# Fitting a minibinder to a sigma-70 factor

A binder at this site has to cover greasy, aromatic side chains while accommodating nearby arginines, polar amides and exposed backbone. The target is the DNA-directed RNA polymerase sigma-70 factor from Actinomycetes, and the binder is an 83-residue helical miniprotein. All structures and binding effects described here are computed predictions, not measurements.

Target sequence: MRADREREYVAYVEASMVRLRRTAYHLSGNWHAAEDLVQETLAKLYQHWNRVRGVESIDGYVRKMLYRTFLAQTRRAWYRRIFLTTEPPDGPAPGARDPDDRLDLTAALARLPAGQRAVVTLRYLERLDVNETARVLGRSPGTVKSQTANALANLRTLLPGYRDEPRRAEAKG

Starting binder: MEELRKKVISLLRELKDDYAKAMKPVYAKRGGGGPEAYAEFLKQIDKNAKRYEKYIQNYTEEELRELLDELTVIALDDKAESQ

Modelled complex:
């Protein structure tokens, strides 16, 4: 890569790093995994910089790259968990959580299946609509809608203090 | 529900086969262990997949739908990467 294009890459990374790390943290659930995700994404971006620097929306391209890299990482981890360990998967569950097991948002997101977590992050933290989310993830809008509904149902059981109406979180406002 | 469970198990078996194919070059590299390590890997994933299928027999319909959604996303990524 030529020196001027390399400086351009570095400038983009510096401008984007805080946003990328924050999104990666919400996706990955811990800073070690989030840094690994950012590093892999930035390595891919560097390899393709000559092409990516010319696209209509670099931020859009990098968002797609981050989310798809995340899904590839979780796919690899999922394969190891399912096929290389003896730990049993979750069996039938009562569905409800002990209220004393309250979670912050990131911990609650980490309990979601990766597809649900990616969808919720795009829909509500990045504020993309269903169709935009579908394009980023390479999924149908119907899949995005069902994953959103399932994710919100799960989050209602995982987040502390309320179920929307007469809840402590309302008291702040 | 029996059709949903069959679909989930079929997709799980497809993903196991895809994983086996993806790992073959990893075991073929220097330090990867070679054919004997790959054969043990194949036995391991087959055994664990069958154990997971037994757990799936006890999943509720809602658990099956959630698992199907997750497996479908993984399968789409695998097909996009399979060459």
């Amino acid at each position: 890569m030529r020196a001027d294009r390399e400086r351009e890459y570095v400038a983009y990374v510096e401008a984007s790093m805080v946003r990328l790390r924050r999104t990666a943290y919400h996706l990955s659930g811990n800073w070690h995994a989030a840094e690994d995700l950012v590093q892999e994404t930035l390595a891919k971006l560097y390899q393709h910089w000559n092409r990516v620097r010319g696209v209509e929306s670099i931020d859009g391209y990098v968002r797609k790259m981050l989310y798809r890299t995340f899904l590839a990482q979780t796919r690899r981890a999922w394969y190891r968990r399912i096929f290389l360990t003896t730990e049993p998967p979750d069996g039938p569950a009562p569905g409800a959580r002990d209220p004393d097991d309250r979670l912050d948002l990131t911990a609650a997101l980490a309990r979601l299946p990766a597809g649900q977590r990616a969808v919720v992050t795009l829909r509500y933290l990045e504020r993309l609509d269903v169709n935009e989310t579908a394009r980023v993830l390479g999924r149908s809008p119907g899949t995005v809608k069902s994953q959103t509904a399932n994710a919100l149902a799960n989050l209602r059981t995982l987040l502390p203090g309320y179920r929307d109406e007469p809840r402590r979180a309302e008291a702040k406002g | 529900m029996e059709e949903l469970r069959k679909k989930v198990i079929s997709l799980l078996r497809e993903l196991k086969d895809d994983y086996a194919k993806a790992m073959k070059p990893v075991y073929a590299k220097r330090g990867g262990g070679g054919p004997e390590a790959y054969a043990e890997f194949l036995k391991q994933i087959d055994k664990n997949a069958k154990r997971y299928e037994k757990y799936i027999q006890n999943y509720t319909e809602e658990e099956l739908r959630e698992l199907l959604d997750e497996l479908t996303v993984i399968a789409l990524d695998d097909k996009a990467e399979s060459q």

Each trial mutates the parent, meaning the best design so far, and is judged against it.

## Trial 1: Ile45 to Glu, Asn48 to Glu, Glu66 to Ala

Is this triple mutant a better binder than the parent?

Prediction: No, it is a far poorer binder. In the parent, Ile45 and Asn48 of helix 2 rest against target Phe83, and Asn48 hydrogen-bonds to the target backbone at Phe83 and Thr85. Glu66, in helix 3, only grazes the target. The variant has no reliable placement. Carboxylates beside an aromatic ring are a plausible cause, though no mutation is isolated.

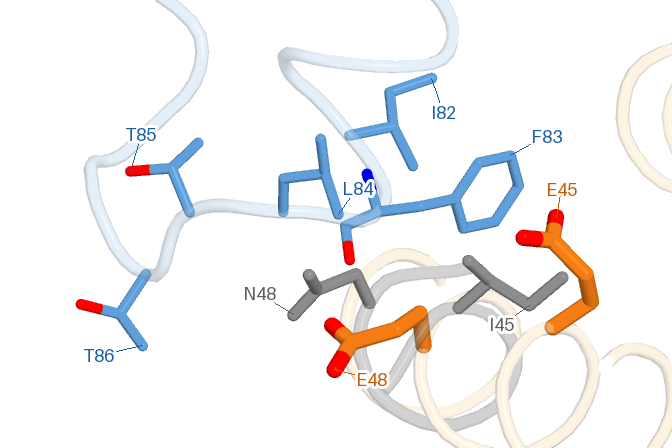
Asn48 to Glu and Ile45 to Glu near target Phe83 and Thr85, with old side chains gray, new ones orange and target residues blue. Only one of the repeated predictions is pictured each time, with dashes for its possible hydrogen bonds; a bond that most other predictions lack is treated as absent in the text.

## Trial 2: Asn48 to Met

Does Asn48 to Met make this a weaker binder?

Prediction: Yes, weaker, and its position on the target becomes uncertain. Methionine could still lie against target Phe83, but it lacks the amide that bonds to the target backbone. This suggests that position 48 needs hydrogen bonding as well as packing.

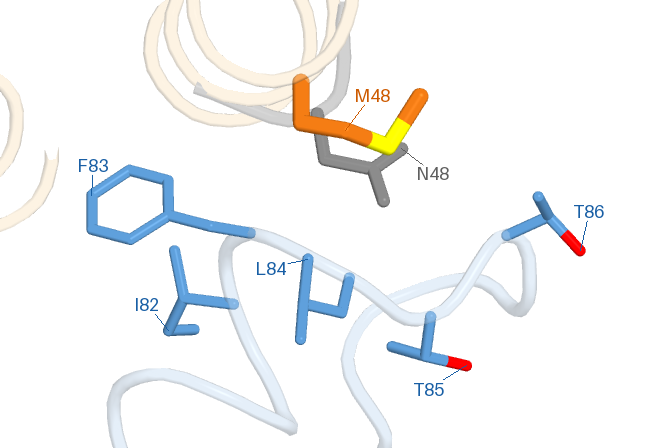
Asn48 to Met near target Phe83, Leu84 and Thr85.

## Trial 3: Glu70 to Asp

Would the Glu70 to Asp variant be preferred for engaging the target?

Prediction: No, the parent binds far better. Glu70, in helix 3, hydrogen-bonds to target Trp78, whereas the variant finds no dependable arrangement. Aspartate keeps the charge but is shorter and less suited to a helix, so reach or helix stability may be responsible.

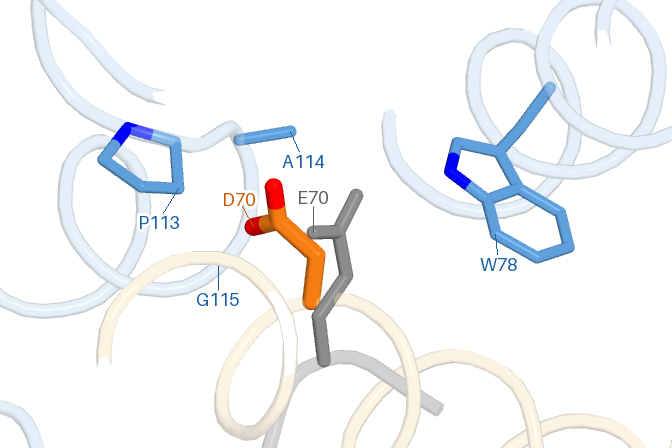
Glu70 to Asp near target Trp78 and Pro113.

## Trial 4: Leu15 to Ala, Tyr19 to His, Tyr55 to Ile

Do these mutations favor or disfavor binding?

Prediction: They disfavor it, and no clear binding mode emerges. In the parent's helix 1, Leu15 touches target Trp78 and Tyr79, while Tyr19 covers Tyr79, Phe83 and Leu84. Binder Tyr55, in helix 2, lies against target Pro88 and Pro89. Every replacement is smaller, so together they probably remove useful packing.

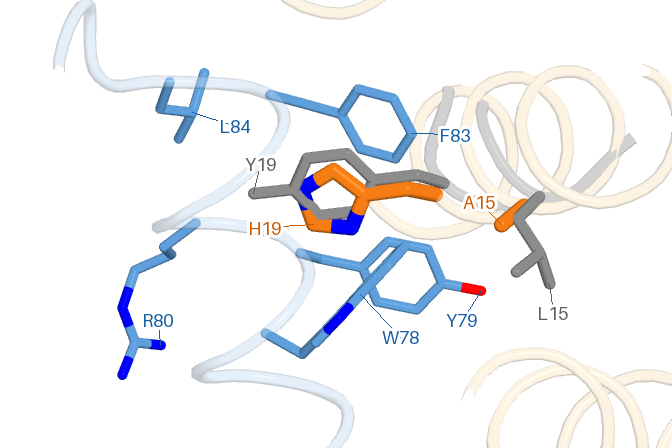
Tyr19 to His and Leu15 to Ala, overlaid on the parent's pose, near target Trp78, Tyr79 and Phe83.

## Trial 5: Glu81 to Gln

Is Glu81 to Gln expected to increase affinity?

Prediction: No, essentially no change is expected. This binder loop residue brushes target Ala72 and Arg75 as glutamate, and only Arg75 as glutamine. With such light contact, its charge seems to matter little in this parent.

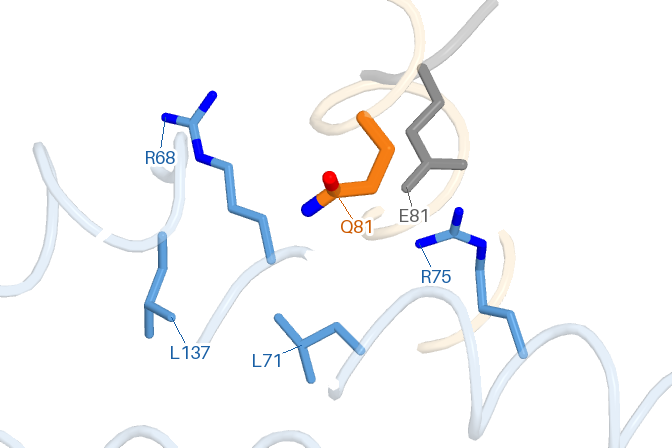
Glu81 to Gln near target Leu71 and Arg75, with the parent overlaid on the variant's pose.

## Trial 6: Ala49 to Asp, Arg51 to Leu, Asn58 to Ile

Do these helix 2 mutations make a better binder?

Prediction: No, a much poorer one, with no trustworthy placement. In the parent, Ala49 sits against target Phe83, Arg51 hydrogen-bonds to the backbone of target Thr85, and Asn58 makes no lasting contact. Aspartate brings charge to the ring and leucine cannot form the side-chain bond, so either could contribute.

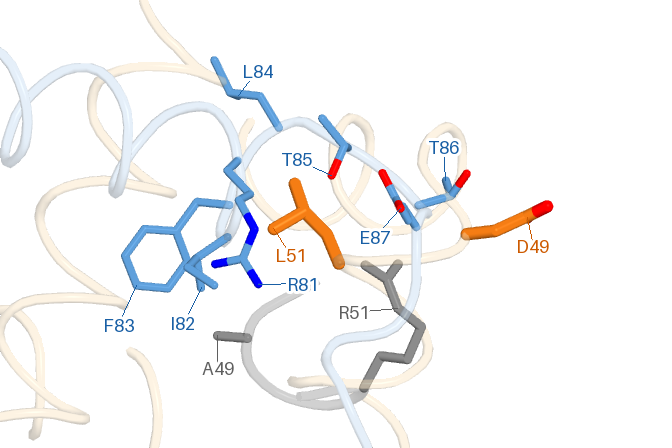
Arg51 to Leu and Ala49 to Asp, overlaid on the parent's pose, near target Phe83 and Thr85.

## Trial 7: Lys43 to Ala, Ala49 to Gly, Leu71 to Val

Does this combination weaken binding?

Prediction: No, it strengthens it, and the variant becomes the parent. Binder position 43 stays clear of the target, Gly49 only skims target Phe83, and Val71 in helix 3 keeps leucine's contact with target Trp78. Elsewhere, binder Gln44 gains a hydrogen bond to the backbone of target Leu84, while binder Leu12 leaves Phe83. Smaller side chains may let the helices settle differently, but no single mutation can be credited.

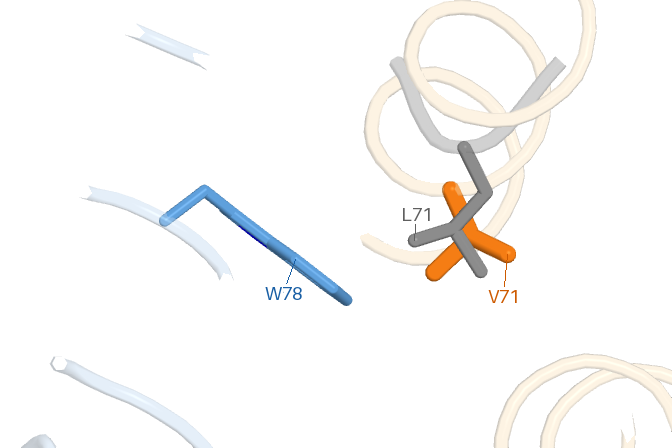
Leu71 to Val in the binder, beside target Trp78.

## Trial 8: Leu12 to Ile

Would the Leu12 to Ile variant be preferred over the parent?

Prediction: No, neither binds better, so the parent stays. This helix 1 residue moves from target Trp78 to Phe83, apparently trading one hydrophobic contact for another. Binder Glu70 also loses its hydrogen bond to Trp78, which suggests that this bond alone does not explain trial 3.

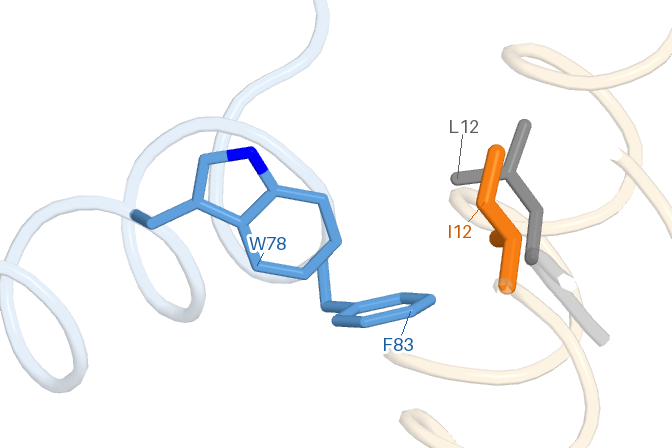
Leu12 to Ile with target Trp78 and Phe83.

## Trial 9: Val73 to Asp

Does Val73 to Asp favor or disfavor binding?

Prediction: It favors binding and is carried forward. In the parent, this helix 3 valine makes only glancing contact with target Gly115, Arg139 and Gln147. Aspartate nestles against target Pro113 and Gly115, hydrogen-bonding to Gln147 and to the backbone of Ala114, Gly115 and Gln116.

Those backbone groups begin a target helix, where free NH groups and a partial positive charge suit a carboxylate. Capping them is the likely benefit. Binder Asp69 also gains a bond to target Gln116, although binder Gln44 loses its bond to Leu84.

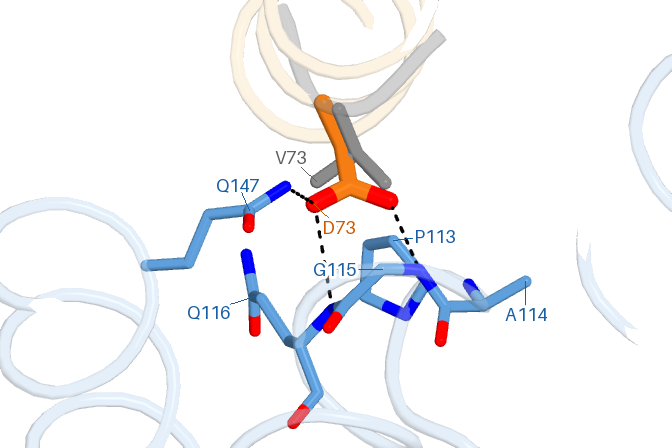
Val73 to Asp near target Ala114, Gly115, Gln116 and Gln147, with the parent overlaid on the variant's pose.

## Trial 10: Leu67 to Phe

Is Leu67 to Phe expected to raise affinity?

Prediction: Yes, an increase is expected, and the mutation is kept. The helix 3 leucine hardly reaches target Pro92, whereas phenylalanine presses against target Ile82. The larger ring probably fills hydrophobic space left open before. Binder Gln44 regains its bond to the target's Leu84 backbone, while binder Leu12 loses contact with Trp78.

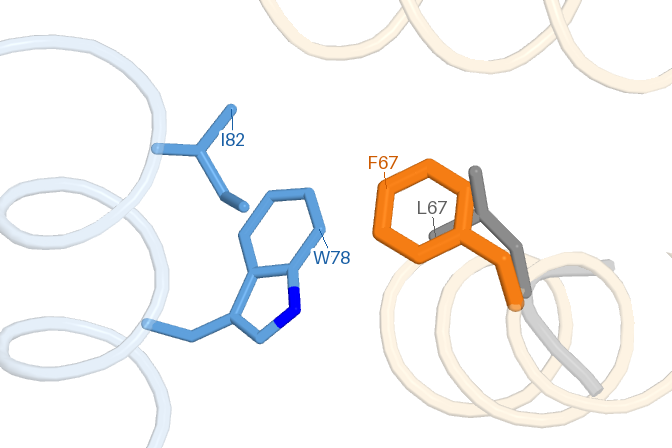
Leu67 to Phe with target Trp78 and Ile82.

## Trial 11: Leu15 to His, Tyr52 to Arg, Asp69 to Ser

Is this variant a better binder than the parent?

Prediction: No, it is far poorer and docks differently. In the parent, Leu15 touches target Trp78, Tyr52 of helix 2 covers target Ile82 and Pro89, and Asp69 bonds to target Gln116 and Asn154. Now His15 grazes target Ala43, Arg52 forms a salt bridge with target Asp36, and Ser69 has no stable partner. The new bridge apparently cannot make up for the abandoned contacts.

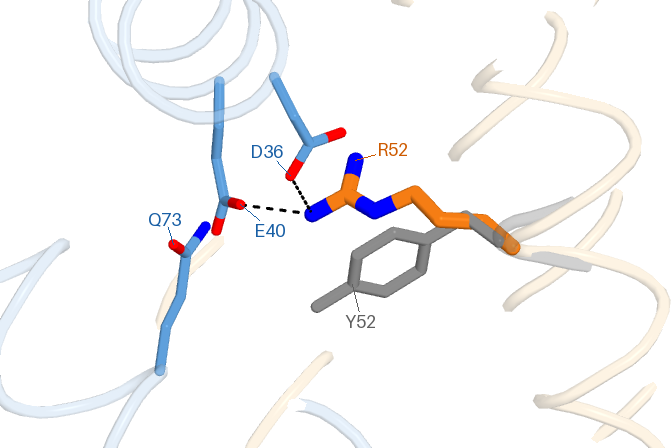
Tyr52 to Arg near target Asp36 and Glu40, with the parent overlaid on the variant's pose.

## Trial 12: Glu63 to Ala, Phe67 to Asn, Asp69 to Ser

Do these helix 3 mutations make the binder weaker?

Prediction: Yes, much weaker. Ala63 and Asn67 give up the parent's packing on target Pro92 and Ile82, respectively. Ser69 merely brushes target Pro113 instead of bonding to Gln116 and Asn154. The binder shifts, also losing contacts made by its Gln44, Arg51 and Glu70. Trimming one helix seems to unsettle the wider interface, though the individual effects are unresolved.

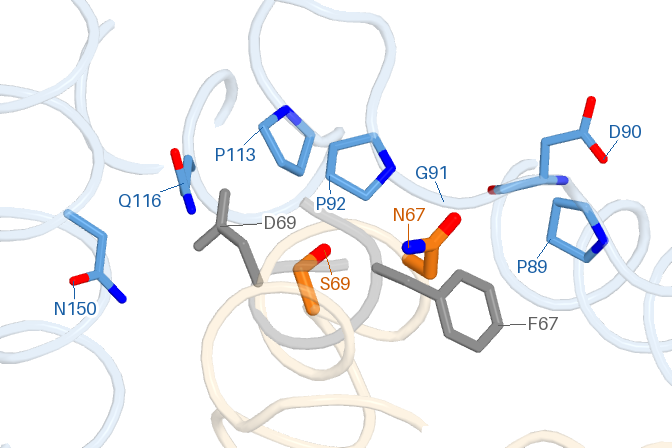
Asp69 to Ser and Phe67 to Asn near target Pro92, Pro113 and Gln116.

## Trial 13: Asp77 to Phe

Would the Asp77 to Phe variant be preferred for engaging the target?

Prediction: No, the two are on par, so aspartate stays. In helix 3, Asp77 forms a salt bridge with target Arg139 and a hydrogen bond with Gln147. Phenylalanine instead lies against target Leu71, Gly115 and Arg139, and its backbone bonds to Arg75. Binder Leu76 gains contact with target Thr143. The added packing plausibly offsets the lost polar interactions.

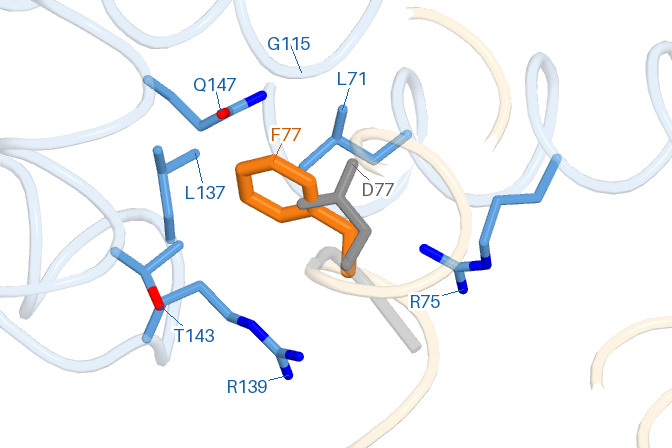
Asp77 to Phe near target Leu71, Arg75, Arg139 and Gln147.

## Trial 14: Arg51 to Leu, Asp69 to Glu, Glu81 to Ile

Does this set favor or disfavor binding?

Prediction: It strongly disfavors binding, leaving the placement uncertain. In the parent, Arg51 bonds to the target's Thr85 backbone and touches Thr86, Asp69 bonds to target Gln116 and Asn154, and Glu81 now pairs with target Arg139. Leucine and isoleucine cannot supply those polar interactions, and the longer Glu69 may fit poorly. Any of these could contribute.

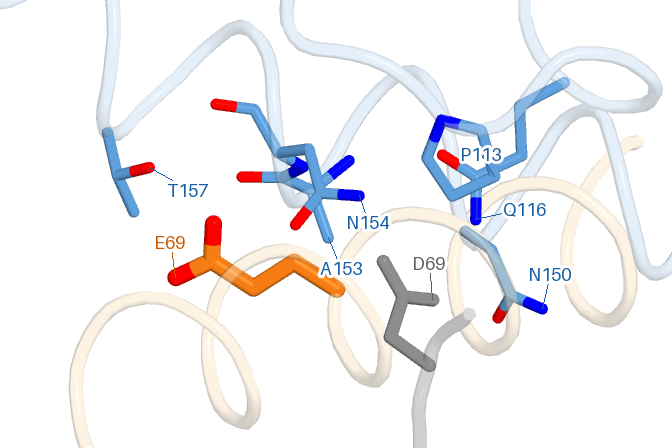
Asp69 to Glu, overlaid on the parent's pose, near target Gln116 and Asn154.

## Trial 15: Leu15 to Glu

Is Leu15 to Glu expected to increase affinity?

Prediction: No, a decrease is expected. Glutamate retains leucine's contact with target Trp78 and adds a hydrogen bond to Tyr79. Binder Phe67 also reaches Trp78, while binder Gln44 loses its bond to target Leu84. Despite the added contacts, partly burying a charge among aromatic rings probably costs more than it returns.

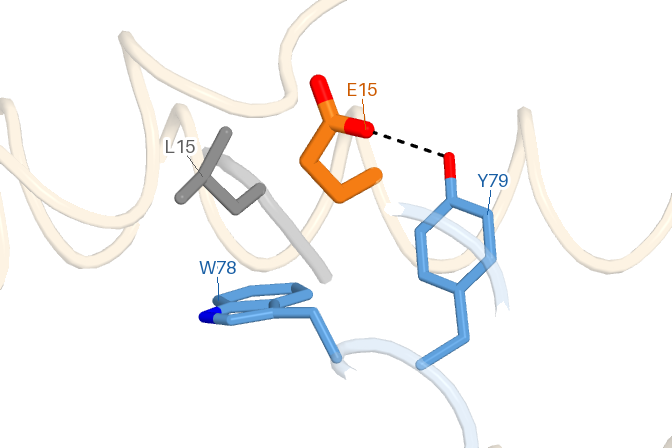
Leu15 to Glu beside target Trp78 and Tyr79.

## The final design

The best design comes from trial 10 and carries Lys43 to Ala, Ala49 to Gly, Leu67 to Phe, Leu71 to Val and Val73 to Asp. It is predicted to bind far better than the start, with a confidently modelled interface.

Final binder: MEELRKKVISLLRELKDDYAKAMKPVYAKRGGGGPEAYAEFLAQIDKNGKRYEKYIQNYTEEELREFLDEVTDIALDDKAESQ

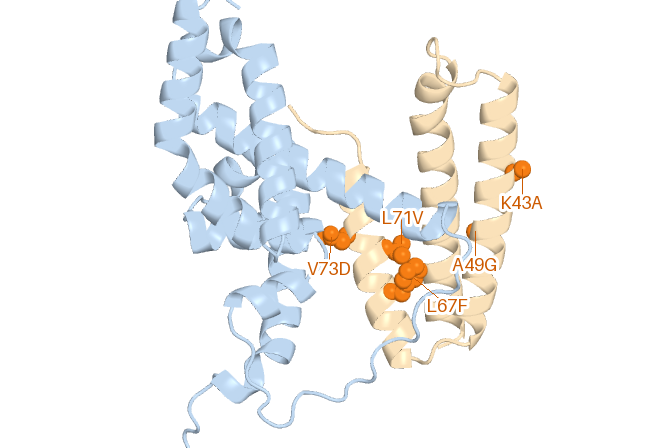
The whole final complex, with the target pale blue, the binder pale orange and side chains that differ from the start as orange spheres.

## What this target wants

The predictions favor hydrophobic cover for target Trp78, Tyr79, Ile82, Phe83 and Leu84, supplied by binder Leu15, Tyr19, Ile45, Phe67 and Ile74. Binder Tyr52 and Tyr55 extend it over the target's proline-rich loop.

Around that patch, they favor well-placed polar groups: binder Asp73 at the start of the target helix, Asn48 against the target backbone and Glu70 beside Trp78. Binder Arg51 and Asp69 also look worth keeping, though they change only alongside other mutations. Binder positions 12 and 77 tolerate isoleucine and phenylalanine, respectively.

The predictions argue against placing a carboxylate at binder position 15, replacing the amide at 48 with methionine, shortening Glu70, or stripping several packing residues at once.